Nanobody mutations against a bacterial RNA-binding protein

The target is an RNA-binding protein from bacteria.

Target sequence: MSKRHKDHQKIGDVLASFVQNSKLEKGLDNVRVERAWRECMGNGVQNYTNSLKLHNRTLYVSLSSSVLRQELSYGKDKIIAIINEELGKELVAKLILR

Starting nanobody sequence: EVQLVESGGGLVQAGGSLRLSCAASGFHPIILEVDWYRQAPGKQRVVVASIKPSGRTTYSNSVKGRFTISRDNAKNTVYLQMNSLKPEDTAVYYCAADGLPLSTWEEIDYWGQGTQVTVSS

Predicted starting complex, target first:
């Protein structure tokens, strides 16, 4: 076997594949989280939701209503539990409402 | 408070179909599950179909394959399509919702008043 050439190419191929799979999985997780939010929180909340972003297990939610933001702030732990149960895994550890 | 209102009941011949609606009005708690129950004369109220926010459904064995529960989030309405109706399906049908009001964050059950379904032979 060609030790240097095959080992170098295999390492590079593995790293490139790992990076690509990680980017795809993060993109799928964001789509899944957005769907879970819409389905679980209902129209009343979704109508005031400007955007969502999942980063480093923190879910950032931008809301256009300060009243709704305050109401949701009292239930952050329950929201996290509801979303994670819908996702089937513990993707969200923290919820930031802005 | 959420108010649930059922509609679509009535008298139908065996083998026929009905579509029940359960519309929610008032403020909108987070809804964890919506169920259809029925209560035949002299019997206990029993669940026949359930739907979760994911769209996942469950059915009692007596209605599986004949009834379909569905939801329209835009209208805040859950439906029960009842096909191949039998006289034993005669009952008052109730919708119920397990919700989390944003004011308390404690689970509470909401119930409609019921709609009569009568299936004649």
């Amino acid at each position: 076997m060609s030790k240097r050439h095959k080992d170098h190419q295999k390492i590079g191929d593995v790293l490139a594949s790992f990076v690509q799979n990680s980017k795809l999985e993060k993109g799928l997780d964001n789509v899944r989280v957005e769907r879970a939010w819409r389905e679980c929180m209902g129209n009343g909340v979704q109508n005031y939701t400007n955007s969502l972003k999942l980063h480093n297990r923190t879910l950032y939610v931008s809301l256009s209503s300060s009243v709704l933001r305050q109401e949701l702030s009292y239930g952050k732990d329950k929201i996290i539990a509801i979303i994670n149960e819908e996702l089937g895994k513990e993707l969200v550890a923290k919820l930031i409402l802005r | 408070e959420v108010q649930l209102v059922e509609s679509g009941g009535g008298l139908v011949q065996a083998g026929g179909s009905l579509r029940l609606s359960c519309a929610a009005s008032g403020f909108h708690p987070i809804i964890l599950e919506v169920d259809w129950y029925r209560q035949a004369p002299g019997k206990q109220r029993v669940v026949v179909a359930s739907i979760k926010p994911s769209g996942r459904t469950t059915y009692s064995n007596s209605v599986k394959g004949r009834f379909t529960i569905s939801r329209d989030n835009a209208k805040n309405t859950v439906y029960l399509q009842m096909n191949s109706l039998k006289p034993e399906d005669t009952a008052v049908y109730y919708c119920a919702a397990d919700g989390l009001p944003l004011s308390t964050w404690e689970e509470i059950d909401y119930w409609g008043q019921g709609t009569q379904v009568t299936v004649s032979s």

All structures and binding effects described here are computed predictions, not measurements.

The first design combines I30E in the nanobody's CDR1 with S54H in CDR2, and it comes out far behind the starting sequence in the prediction. Originally, binder Ile30 rests against target Met41, while binder Ser54 only grazes target Glu86. The mutant cannot be placed reliably on the target. A charge at a hydrophobic contact is a plausible cause, but the two mutations cannot be separated.

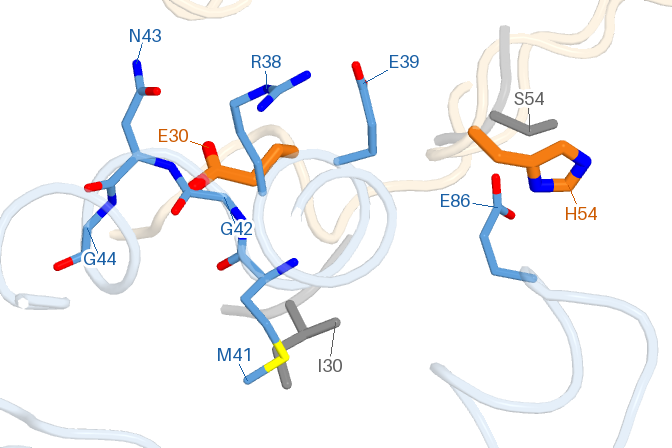
I30E and S54H overlaid on the earlier pose, with old side chains gray, new ones orange and target residues, including Met41 and Glu86, blue. These views use one predicted model apiece and draw its polar contacts as dashes; the text follows the consensus of the predictions, so the two can differ.

I30L, made alone on the starting design, brings a large predicted loss. Leucine is as large and about as hydrophobic as the isoleucine that meets target Met41, yet no dependable binding mode emerges. The two differ in where they branch, which suggests that shape matters at this contact.

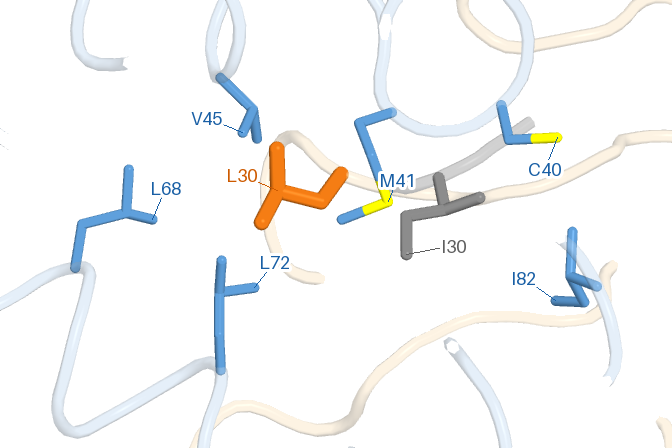
I30L beside target Cys40, Met41, Val45 and Ile82.

With I30R at the same CDR1 position, computed binding goes down sharply. The packing on target Met41 gives way to an uncertain complex. Arginine is long, flexible and charged, so it probably substitutes poorly for a compact nonpolar group next to methionine.

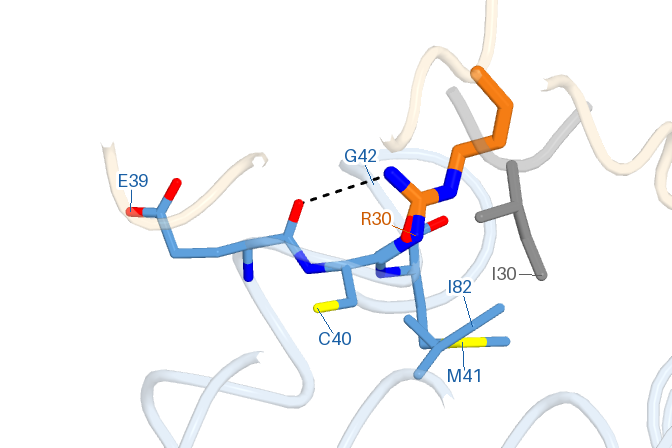
I30R with target Glu39, Cys40, Met41 and Ile82.

W105H, in CDR3, makes a much poorer predicted binder than the starting design. Binder Trp105 hydrogen-bonds to the backbone of target Glu71 and lies against target Leu72, Tyr74, Gly75, Lys78 and Ile79. With histidine, the nanobody has no well-defined placement. A glycine in a helix leaves room for a broad ring, and the smaller, more polar imidazole likely cannot cover that surface as the indole does.

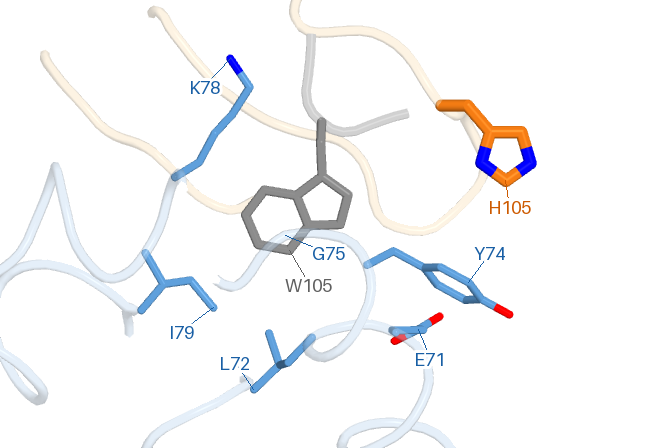
W105H on the earlier pose, against target Glu71, Leu72, Tyr74, Gly75, Lys78 and Ile79.

Pairing P53T in CDR2 with D98K in CDR3 lowers predicted affinity. Binder Pro53 sits against target Cys40, whereas threonine only brushes target Glu39, Cys40 and Glu86. Binder residue 98 makes no lasting target contact as either aspartate or lysine. The cost could come from the looser packing or from an indirect effect of the charge reversal on CDR3.

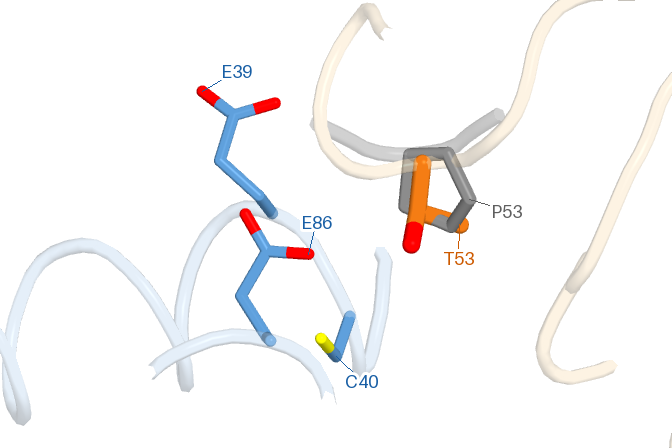
P53T near target Glu39, Cys40 and Glu86.

A design carrying I30V in CDR1 and S54D in CDR2 falls far behind the starting one in the prediction, and its position on the target is unresolved. Valine keeps isoleucine's branching but may be too short to pack well on target Met41. Aspartate, meanwhile, would put a negative charge near target Glu86. Either could be responsible.

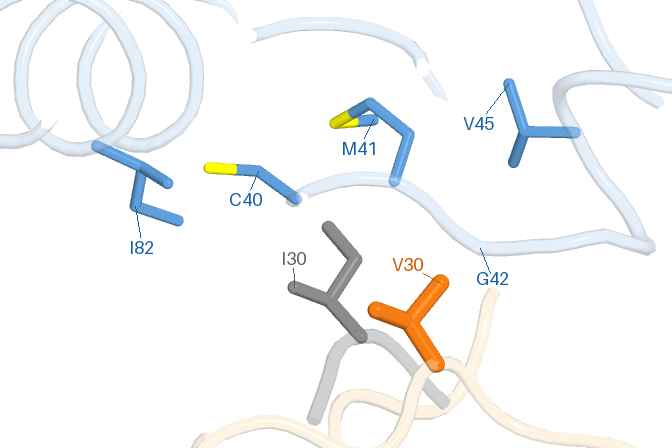
I30V superimposed on the earlier pose, near target Met41, Val45 and Ile82.

L102V, in CDR3, gives a predicted gain and is carried forward in the best design so far. Valine keeps the contact that leucine makes with target Leu72. Elsewhere, binder Ile30 picks up packing on target Ile82, and binder Pro53 loses its packing on target Cys40. The shorter side chain may let the nanobody settle a little differently against the target helices.

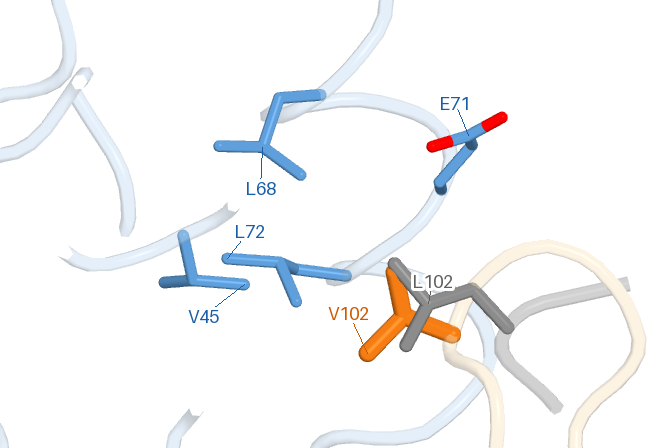
L102V among target Val45, Leu68, Glu71 and Leu72.

Adding L32I in CDR1 and S103D in CDR3 to the Val102 design sends computed binding steeply down. Beforehand, binder Leu32 leans on target Ile82 and binder Ser103 just reaches target Glu71; afterwards, there is no trustworthy model of the complex. Altered branching could spoil the hydrophobic fit, or the aspartate could be repelled by the glutamate, and this pair does not distinguish the two.

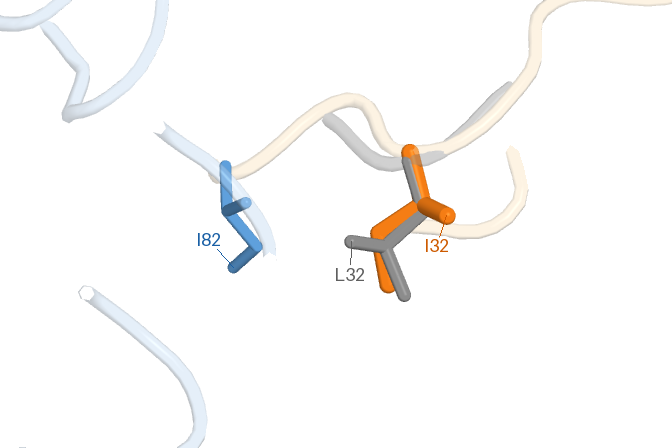
L32I set on the earlier pose, next to target Ile82.

The CDR1 mutation H28N leaves predicted affinity far lower than in the best design so far. Binder His28 lies against target Gly42 and Asn43, where a loop leads into a helix, and has a backbone hydrogen bond to that asparagine. The mutant finds no clear binding position. A smaller polar side chain may offer too little packing surface here.

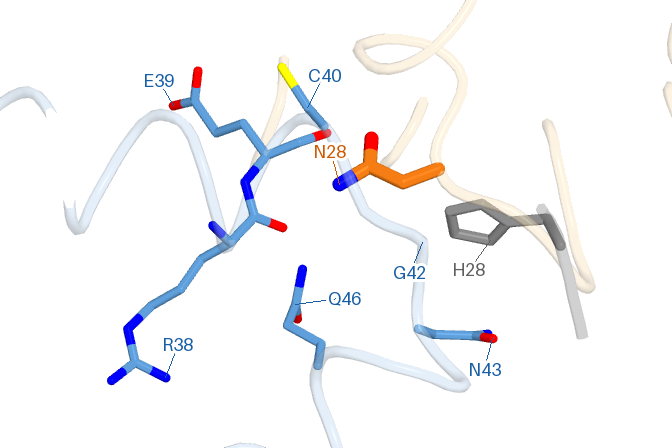
H28N overlaid on the earlier pose, with target Glu39, Gly42, Asn43 and Gln46.

P53G, in CDR2 of the Val102 design, produces a large predicted loss. Binder Pro53 has only a glancing contact with target Glu86 at this stage, so direct contacts do not explain why the modelled complex becomes unreliable. Replacing rigid proline with flexible glycine may loosen the loop more than this particular design can tolerate.

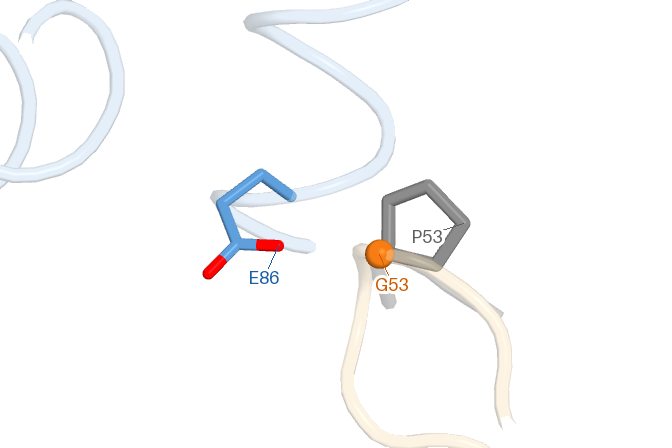
P53G on the earlier pose, beside target Glu86.

G26A and I31F, both in CDR1, leave computed binding about level and are not carried forward. Binder residue 26 keeps its hydrogen bond to target Asn43, which uses the backbone and so is also available to alanine. Binder Phe31, like the isoleucine before it, only skims target Cys40, so the larger ring appears to add no useful packing.

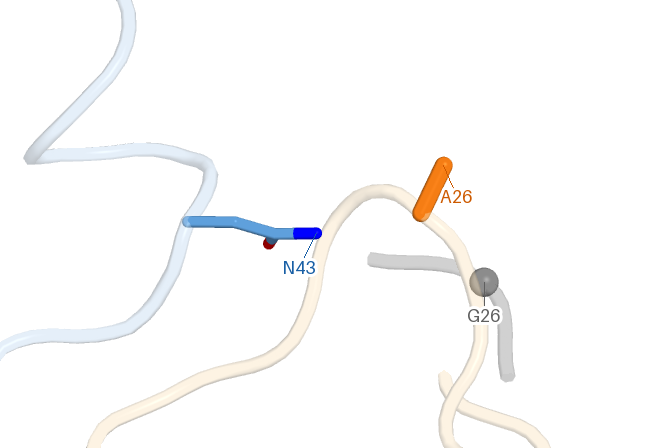
G26A next to target Asn43.

Changing CDR1 by P29V yields a far poorer predicted binder. Binder Pro29 hardly meets target Gly42, yet the valine version cannot be positioned with any certainty. So slight a contact does not account for the result. The proline may instead shape the loop that presents binder residues 28 and 30 to the target.

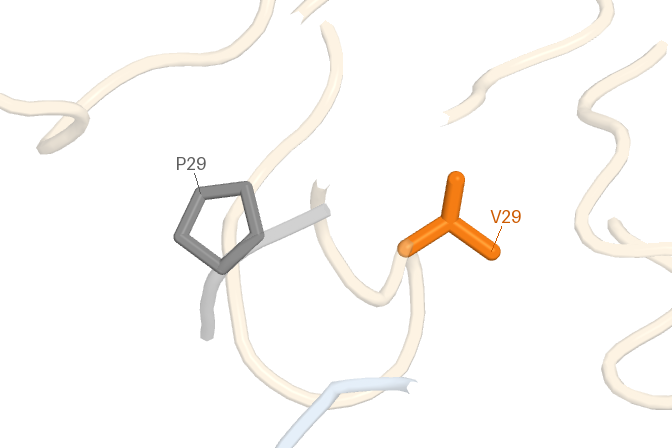
P29V superimposed on the earlier pose, with no target residue close enough to be drawn.

G26Y together with I30T, again in CDR1, comes out far behind in the prediction. In the best design so far, binder Gly26 bonds through its backbone to target Asn43, and binder Ile30 contacts target Met41 and Ile82. No convincing arrangement replaces these contacts. Threonine brings a hydroxyl to a nonpolar patch, and tyrosine may be too bulky for the glycine's place, but neither effect is isolated.

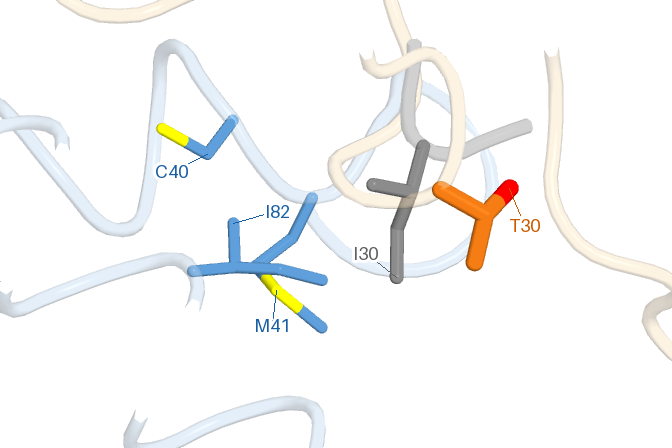
I30T laid onto the earlier pose, with target Cys40, Met41 and Ile82.

With H28I in CDR1, predicted affinity is higher, and the mutation joins L102V in the best design so far. Binder Ile28 gives up histidine's packing on target Gly42 but keeps the packing and backbone hydrogen bond with target Asn43, and it adds a bond between their two backbones. Binder framework residue Arg71 also regains a salt bridge to target Glu39 that is present in the starting design. Given the loss with asparagine, a branched nonpolar side chain may both pack better and favor a backbone shape suited to this pairing.

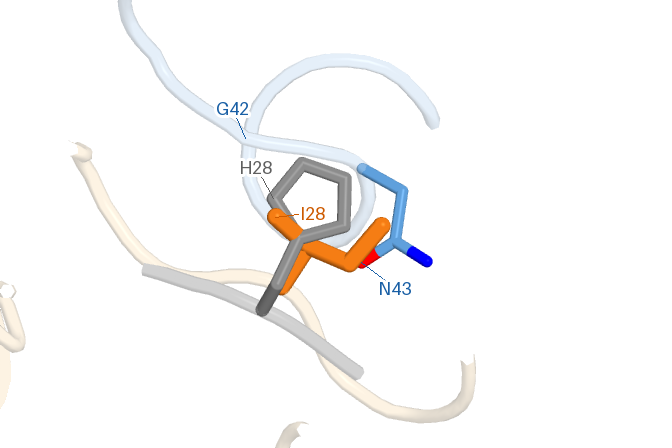
H28I against target Gly42 and Asn43.

P53G, now made on the design with Ile28 and Val102, leaves predicted affinity essentially unchanged and is not kept. The proline's light contacts with target Cys40 and Glu86 dwindle to a light contact with Glu86, and binder Ser54 loses its backbone hydrogen bond to that glutamate. The same mutation is very costly alongside His28, so a better-anchored CDR1 may make a flexible CDR2 easier to tolerate.

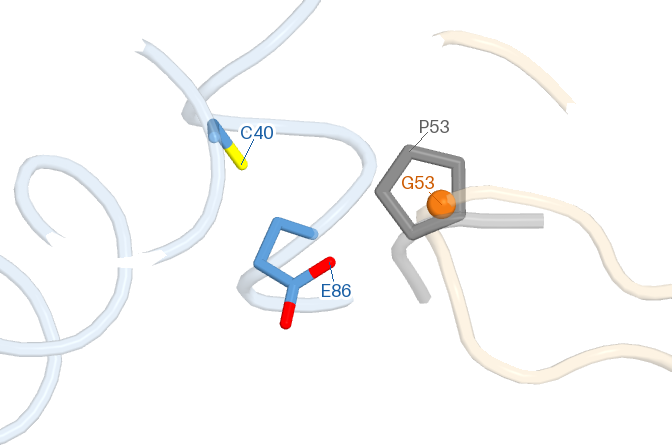
P53G near target Cys40 and Glu86.

V102I, in CDR3, causes a large predicted loss against the best design so far. Isoleucine still meets target Leu72 and also reaches target Glu71. Binder Pro53 gains packing on target Glu39 and Cys40, and binder Ser54 gains a hydrogen bond to target Glu86. However, the bond between the backbones of binder Ile28 and target Asn43 disappears, as does a salt bridge from binder Arg71 to target Glu86. Since leucine also trails valine here, extra bulk probably shifts the nanobody away from more valuable interactions.

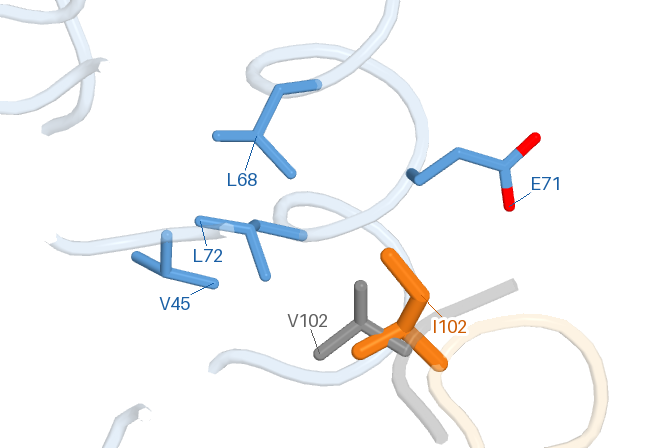
V102I among target Val45, Leu68, Glu71 and Leu72.

When I30L and L32V are made together in CDR1, computed binding goes down by a wide margin. Binder Leu30 retains the contacts with target Met41 and Ile82, but binder Val32 loses the hold that leucine has on Ile82. New packing of binder Leu100 on target Lys78 does not compensate. The shortened residue 32 is the visible defect, though I30L alone is very costly in the starting design and may contribute here too.

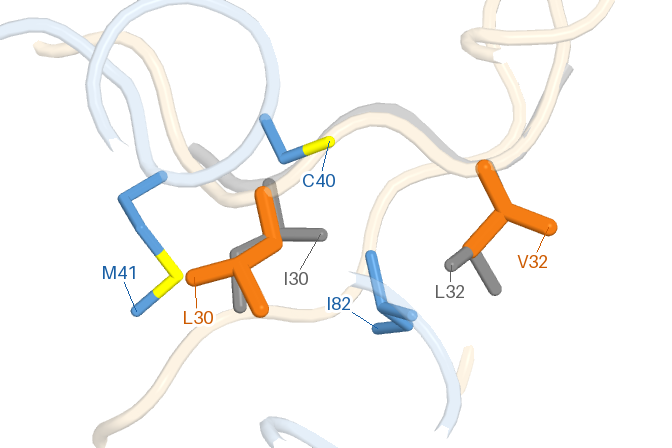
I30L and L32V with target Cys40, Met41 and Ile82.

Introducing K52R and S54G in CDR2 makes a better predicted binder, and both mutations are kept. Where binder Lys52 scarcely reaches target Glu85, arginine forms a salt bridge with it. Binder Gly54 loses serine's packing on that glutamate but keeps the backbone hydrogen bond to target Glu86, and binder Pro53 now rests against both. The salt bridge from binder Arg71 to target Glu39 is lost. Arginine's reach and broad charged group may suit this acidic stretch of helix while glycine lets the loop approach, but the gain belongs to the pair.

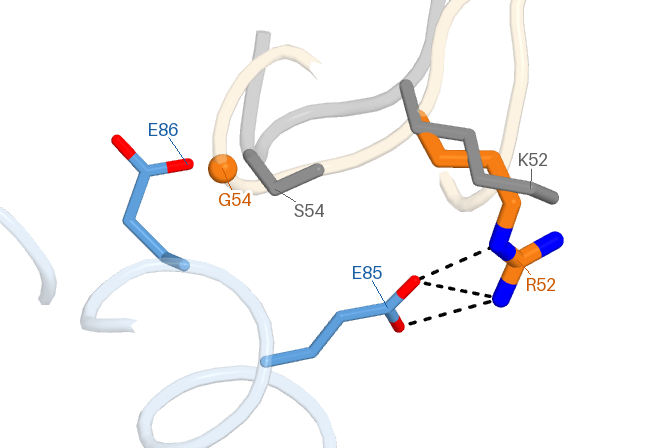
K52R and S54G beside target Glu85 and Glu86.

The best design overall carries H28I, K52R, S54G and L102V. It comes out far ahead of the starting nanobody in the prediction, and its interface is modelled with confidence.

Final nanobody sequence: EVQLVESGGGLVQAGGSLRLSCAASGFIPIILEVDWYRQAPGKQRVVVASIRPGGRTTYSNSVKGRFTISRDNAKNTVYLQMNSLKPEDTAVYYCAADGLPVSTWEEIDYWGQGTQVTVSS

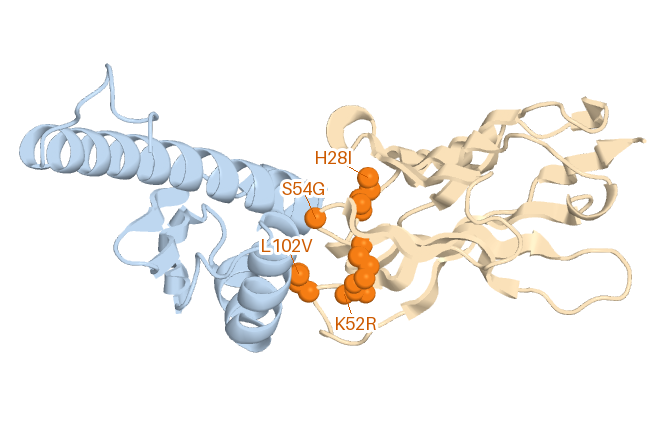
The whole final complex, with the target pale blue, the binder pale orange and the side chains that differ from the start as orange spheres.

Against this target, the predictions favor a closely fitted hydrophobic center. In CDR3, that means the broad ring of Trp105 on the target helix from Glu71 to Ile79, and a small valine at 102 against target Val45 and Leu72. In CDR1, it means isoleucine at 30 on target Met41 and Ile82, and leucine at 32 reaching Ile82, although the evidence for position 32 comes only from paired mutations.

Around that center, the predictions favor backbone hydrogen bonds from binder Gly26 and Ile28 to target Asn43, with binder Phe27 against target Gly44. The target's acidic residues are best met by positive charges and hydrogen bonds: binder Arg52 pairs with Glu85, binder Arg71 and the Gly54 backbone engage Glu86, and binder Asn73 bonds to Glu39. Proline is worth keeping at binder position 29 despite its slight contact, and at 53, where its importance depends on the rest of the design.

The predictions argue against replacing binder Ile30, even with a similar residue, and against histidine at 105, asparagine at 28, or leucine or isoleucine in place of Val102. Aspartate at binder position 54 or 103, near the target's glutamates, also deserves caution, though neither is tested alone.